Designing a nanobody against ribosomal protein uL1

The surface this nanobody covers on large ribosomal subunit protein uL1 from Anaeromyxobacter dehalogenans is a face of beta strands, bordered by loops and a helix near the N-terminus. All structures and changes in binding described here are computed, and none has been checked by experiment.

Target sequence: MAHVAKKYKAAAEKVDRTKRYKLDEAMSLVKQTATKKFDETVDASINLGVDPKHADQVVRGAVVLPHGMGKTVRLAVFAKGDKAKEAQEAGADIVGAEDLAEKIQGGFMDFDKLIATPDMMGVVGRLGKILGPRGLMPNPKVGTVTMDLARAVKEQKAGKVEFRVEKAGIVHVPFGKASFDPDKLKANFSAIMEVIYKAKPQTAKGVYVKNVTLSTTMGPGIKVDLAELAAQHA

Starting nanobody: QVKLEESGGGLVQAGGSLRLSCAASGRTFLIVYVGWFRQTPGKERELVAAINWSGGETHYADSVKGRFTISRDNAKSTVYLQMNSLKPEDTAVYYCAAKLALEYDPYWGPGTQVTVSS

Residues are numbered sequentially along each chain, without an antibody numbering scheme. Substitutions are always in the binder, whose variable loops are CDR1, CDR2 and CDR3. Each round is compared with the current lead, initially the starting nanobody.

1. What does p.Ser54Gly + p.Ala101Leu do? Prediction: the variant is a poorer predicted binder, and the starting design stays. In CDR3, Ala101 rests against target Ile170, while leucine also reaches target Glu166 and His172. Position 54 in CDR2 makes little contact either way. Elsewhere, binder Leu102 loses target Asn211, and binder Glu57 loses its salt bridge to target Lys177. The added bulk may displace neighbors, though the glycine could also contribute.

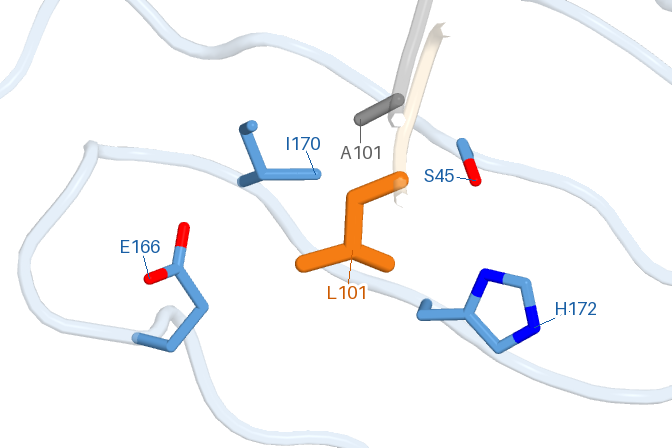
Close-up of p.Ala101Leu, with the old side chain gray, the new one orange, and target Ser45, Glu166, Ile170 and His172 blue. Here and below, any dashes link polar atoms that lie close in one sampled model; a bond that most other predictions lack is treated as absent in the text.

2. How does p.Gly55Thr + p.Pro106Leu fare? Prediction: it outperforms the starting design in silico and becomes the current lead. In CDR3, Pro106 contacts target Tyr8, whereas leucine spans target Tyr8 and Met218. In CDR2, position 55 gives up a faint contact with target Arg134. Better coverage of a hydrophobic patch is a plausible explanation, although neither substitution is tested alone.

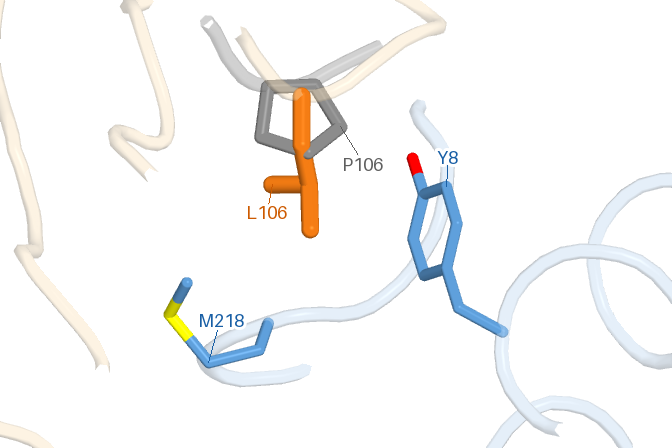
Close-up of p.Pro106Leu with target Tyr8 and Met218.

3. What follows from p.Phe29Tyr + p.Tyr104Ala? Prediction: the pair scores about level with the current lead and is not kept. In CDR1, Tyr29 retains phenylalanine's contact with target Ala168 but loses Lys167. In CDR3, Tyr104 lies against target Ala12, Val15 and Arg17. Alanine gives up the first two, yet keeps the backbone hydrogen bond to target Gly221. The main chain here may matter more than the ring.

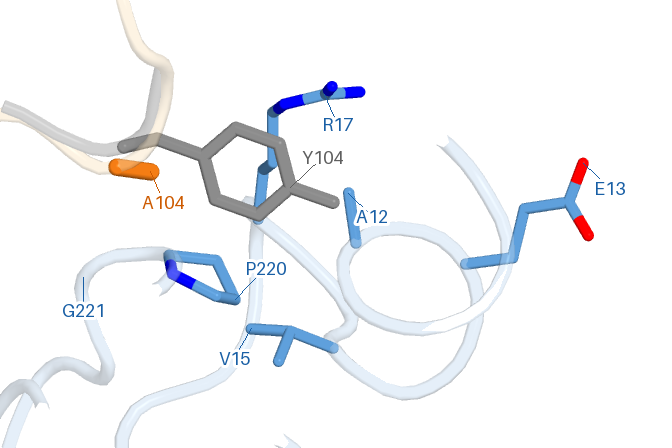
Close-up of p.Tyr104Ala with target Ala12, Val15, Arg17 and Gly221.

4. Where does p.Val32Gln + p.Gly35Lys, both in CDR1, leave the design? Prediction: it scores far below the current lead and is dropped. Gln32 trades valine's packing against target His172 for a hydrogen bond to target Ser215. Gly35 only grazes target Met218, while lysine presses against it and bonds to the target Thr217 backbone. Meanwhile, binder Tyr33, Glu46 and Lys99 lose polar links to target Thr41, Lys37 and Gly219, respectively. The new hydrogen bonds apparently cannot repay the disruption.

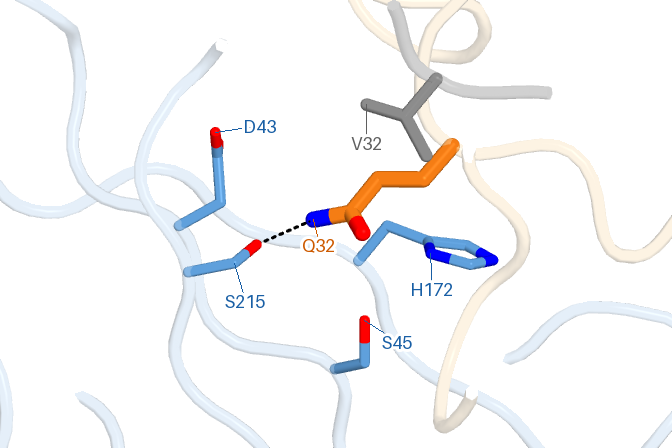
Close-up of p.Val32Gln with target Asp43, Ser45, His172 and Ser215.

5. What about p.Phe29Tyr + p.Gly35Glu? Prediction: the calculation disfavors it, so the current lead stands. Tyr29 again loses target Lys167, and Glu35 brushes target Thr217 where glycine brushed Met218. The nanobody shifts, separating its Val32 from target His172 and breaking its Glu46 salt bridge to target Lys37. Since Tyr29 appeared tolerable in round 3, suspicion falls on placing a charged side chain near the target's hydrophobic Met218.

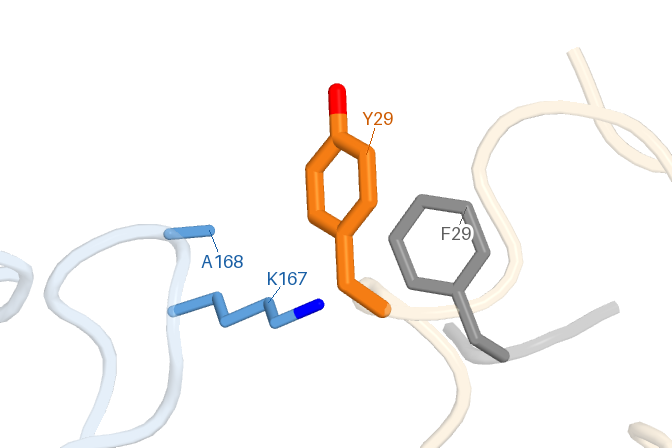
Close-up of p.Phe29Tyr with target Lys167 and Ala168.

6. How does CDR1 respond to p.Phe29Trp + p.Tyr33Thr? Prediction: the variant underperforms in silico and is set aside. Trp29 keeps phenylalanine's contacts with target Lys167 and Ala168. Tyr33 hydrogen-bonds to target Thr41 and Asp43, but the shorter threonine engages only target Thr217 and Met218. Binder Lys99 and Tyr104 also lose hydrogen bonds to the target backbone at Gly219 and Gly221. Tyrosine's reach probably matters, though a cost from tryptophan cannot be excluded.

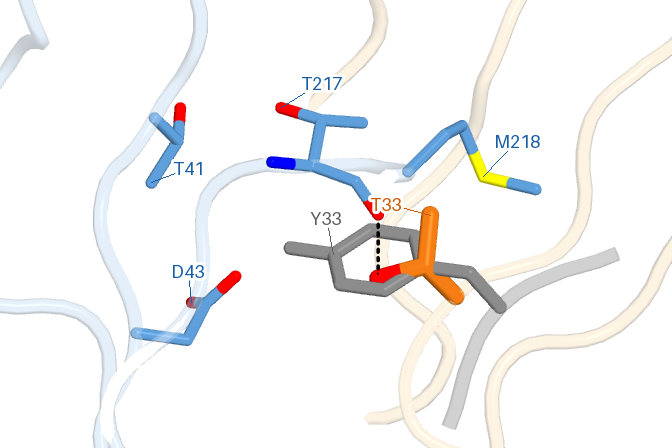
Close-up of p.Tyr33Thr with target Thr41, Asp43, Thr217 and Met218.

7. What is the effect of p.Asp105Ser in CDR3? Prediction: this is a better predicted binder, and it becomes the current lead. Asp105 forms a salt bridge with target Arg17, whereas serine only skims that arginine and target Tyr8. The contacts do not explain the gain. One possibility is that stripping water from the aspartate costs more than its salt bridge returns.

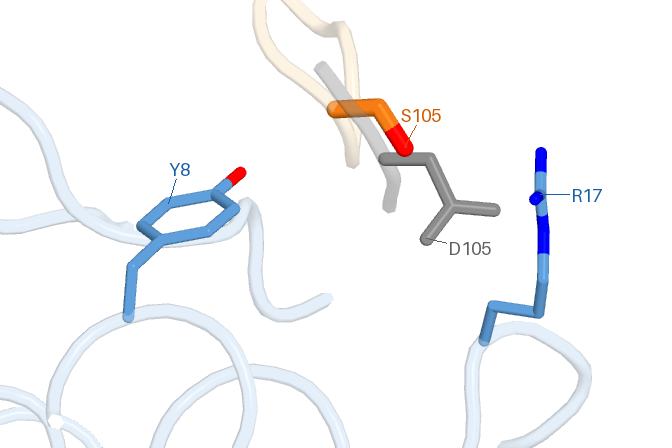
Close-up of p.Asp105Ser with target Tyr8 and Arg17.

8. How does p.Tyr104Trp compare? Prediction: the calculation finds little difference, and tyrosine stays. Tryptophan covers target Ala12, Val15 and Arg17 much as tyrosine does and preserves the backbone pairing with target Gly221. It lacks the hydrogen bond to target Ala12 and the contact with Pro220. Together with round 3, this suggests that the position accepts side chains of very different sizes.

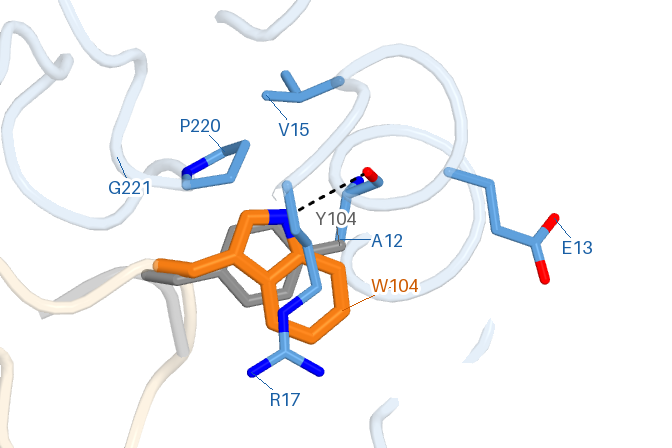
Close-up of p.Tyr104Trp with target Ala12, Val15, Arg17, Pro220 and Gly221.

9. What comes of p.Phe29Tyr + p.Ala50Tyr? Prediction: the variant is expected to be a weaker binder and is not adopted. Position 29 keeps its partners this time. In CDR2, Ala50 sits against target Met218, and tyrosine extends to target Phe38 and Thr217 as well. However, binder Glu46 loses target Lys37, and binder Tyr33 loses its hydrogen bond to target Thr41. The large ring at 50 may crowd an already fitted region.

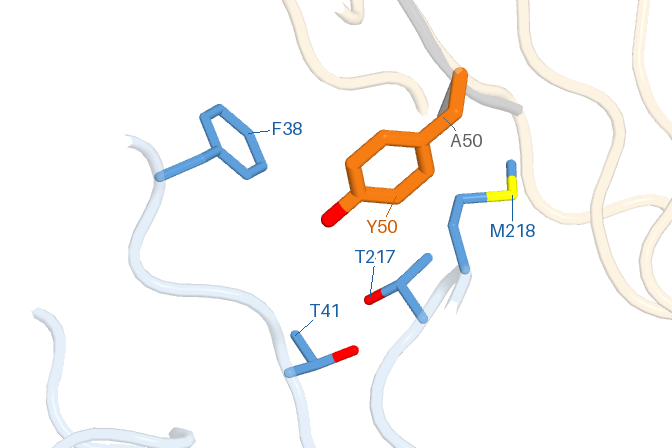
Close-up of p.Ala50Tyr, with the old binder laid onto the new pose, beside target Phe38, Thr41, Thr217 and Met218.

10. What happens with p.Phe29Leu + p.Leu102Val? Prediction: a much poorer predicted binder results, leaving the current lead in place. Leu29 has no lasting contact where phenylalanine met target Lys167 and Ala168. In CDR3, Leu102 lies across target Ser45, Asn47, Ile170 and Asn211, and valine falls short of both asparagines. Each substitution stays hydrophobic but removes packing, so size and shape seem to matter at one or both sites.

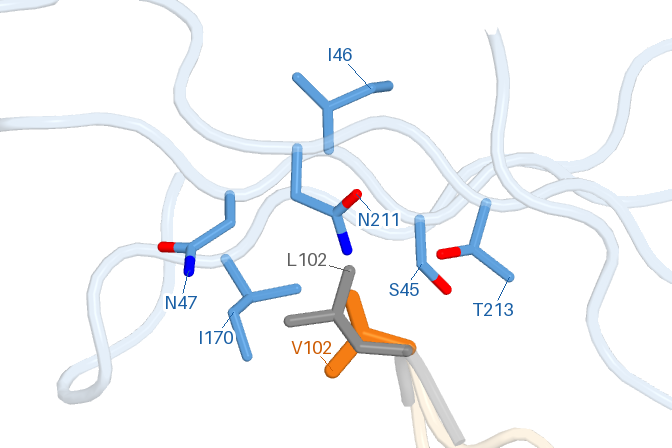
Close-up of p.Leu102Val with target Ser45, Asn47, Ile170 and Asn211.

11. How does the design take p.Tyr33Arg + p.Leu102Met? Prediction: it is heavily disfavored by the calculation and is discarded. In the current lead, Tyr33 bonds to target Thr41 and Asp43, and Leu102 fits against the target's strands. The variant cannot be placed reliably on the target, so there are no new contacts to explain the result. Arginine near an aspartate may look attractive, but charge pairing also needs suitable geometry.

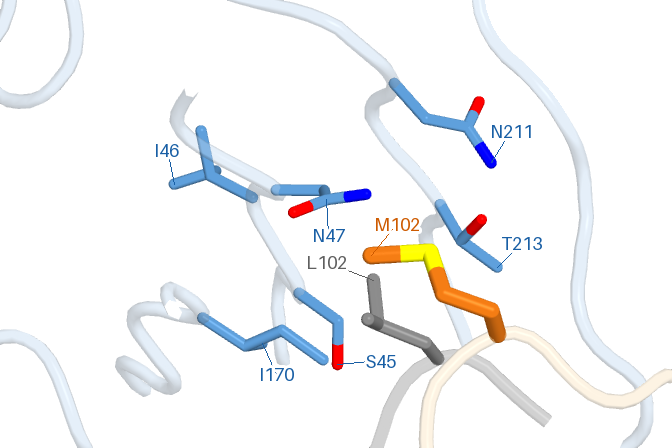
Close-up of p.Leu102Met with target Ser45, Asn47, Ile170 and Asn211.

12. What does p.Gly56Pro + p.Ala101Pro bring? Prediction: it scores above the current lead and replaces it. In CDR2, Gly56 has no stable partner, while proline meets target Leu136. Pro101 keeps alanine's contact with target Ile170. Binder Lys99 gains hydrogen bonds to the target backbone at Thr216 and Thr217, although binder Glu57 loses its salt bridge to target Lys71. Proline restricts backbone motion, so either substitution might hold its loop in a useful shape.

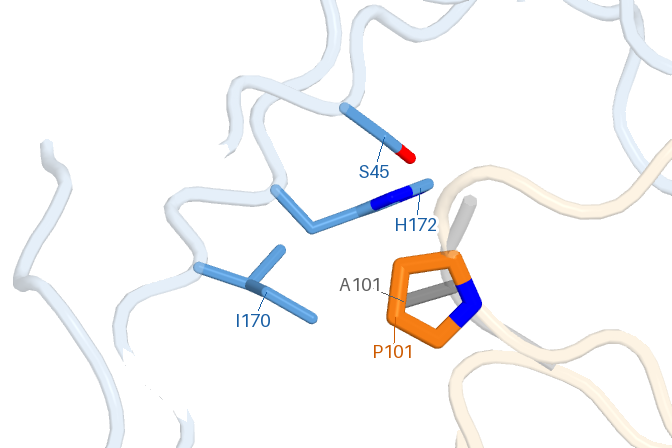
Close-up of p.Ala101Pro with target Ser45, Ile170 and His172.

13. Where does p.Leu106Val land? Prediction: it roughly ties with the current lead in silico, and leucine is retained. Valine keeps the contact with target Met218 but no longer reaches target Tyr8. Since the original proline touched only Tyr8, the methionine may be the more useful partner for this position.

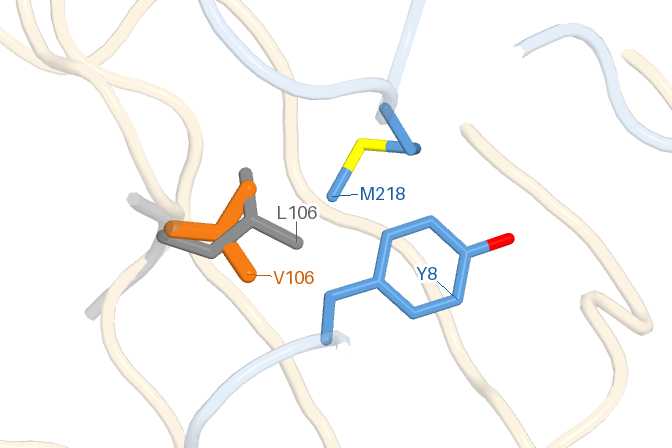
Close-up of p.Leu106Val with target Tyr8 and Met218.

14. What results from p.Tyr104Phe + p.Leu106Phe? Prediction: the variant is expected to be a far weaker binder and is not carried forward. Phe104 keeps tyrosine's packing but loses the hydrogen bond to target Ala12. Phe106 adds target Gly219 to leucine's contacts, while binder Lys99 and Glu103 lose their bonds to target Gly219 and Gly221. Rounds 3 and 8 lost the Ala12 bond without evident cost, so crowding by Phe106 is the likelier cause.

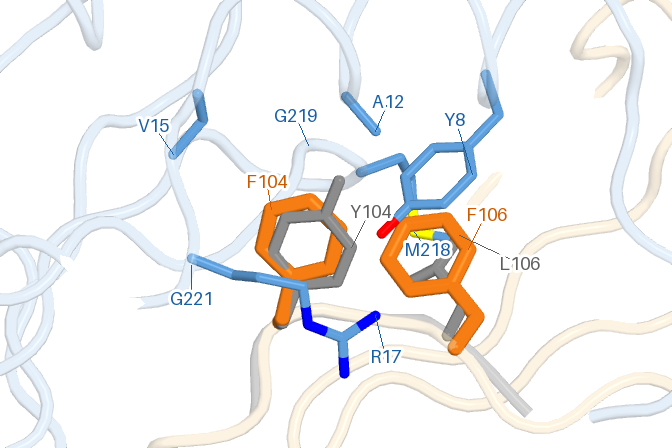
Close-up of p.Tyr104Phe + p.Leu106Phe with target Tyr8, Ala12, Arg17, Met218, Gly219 and Gly221.

15. How does p.Gly35Asp + p.His59Lys perform? Prediction: it underperforms by a wide margin in silico, and the current lead holds. Beforehand, Gly35 lies just within reach of target Met218, and His59 in CDR2 leans on target Phe38. No dependable arrangement emerges for the variant, so its contacts are unknown. The outcome fits the earlier trouble with charged residues at 35, though losing the histidine ring may contribute.

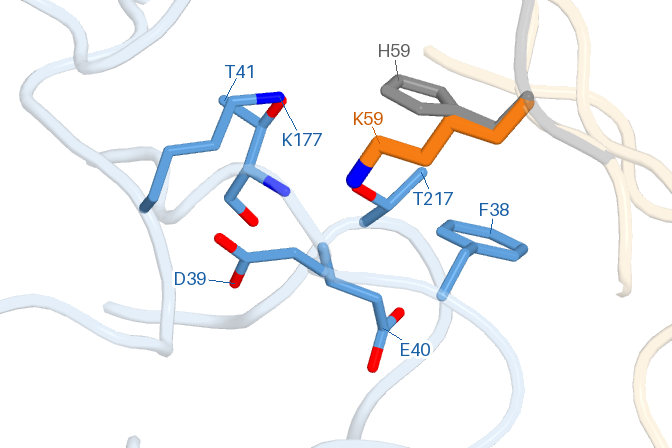
Close-up of p.His59Lys, with the variant laid onto the earlier design's pose, beside target Phe38, Asp39, Glu40 and Thr41.

The best design overall comes from round 12 and is a far better predicted binder than the starting nanobody. It carries p.Gly55Thr + p.Gly56Pro + p.Ala101Pro + p.Asp105Ser + p.Pro106Leu.

Final nanobody: QVKLEESGGGLVQAGGSLRLSCAASGRTFLIVYVGWFRQTPGKERELVAAINWSTPETHYADSVKGRFTISRDNAKSTVYLQMNSLKPEDTAVYYCAAKLPLEYSLYWGPGTQVTVSS

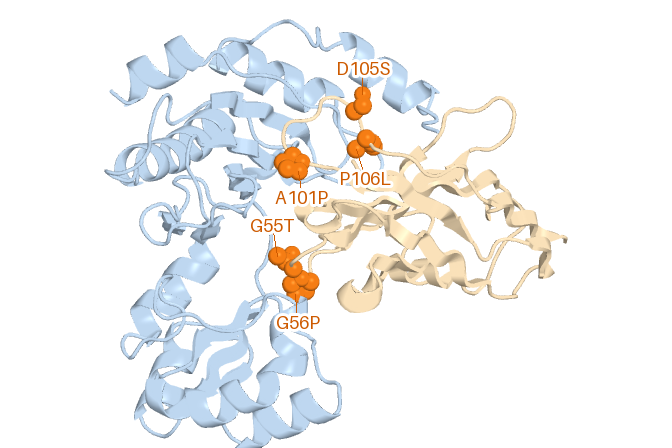
The whole final complex, with the target pale blue, the binder pale orange, and side chains that differ from the start as orange spheres.

What does this target want from a binder? The predictions favor a close hydrophobic fit around target Met218, supplied by binder Phe37, Leu47, a small Ala50, and leucine or valine at 106. Beside this patch, binder Lys99 and the main chain at 103 and 104 hydrogen-bond to the target backbone between Thr216 and Gly221. On the target's strands, the favored design places binder Tyr33 against Asp43, Val32 against His172, and Leu102 across Ser45, Asn47, Ile170 and Asn211. It also keeps an aromatic ring at binder position 29, binder His59 on target Phe38, and binder Glu46 paired with target Lys37.

Within the binder's loops, the calculations prefer serine to aspartate at 105 and favor prolines at 56 and 101 as a pair, while the side chain at 104 can vary widely. They argue against charged residues at 35, large rings at 50 or 106, leucine at 101, and the replacements tried for Val32, Tyr33, His59 and Leu102, although each of these warnings rests on paired substitutions. Added contacts tend to be disfavored when they come at the expense of the surrounding fit.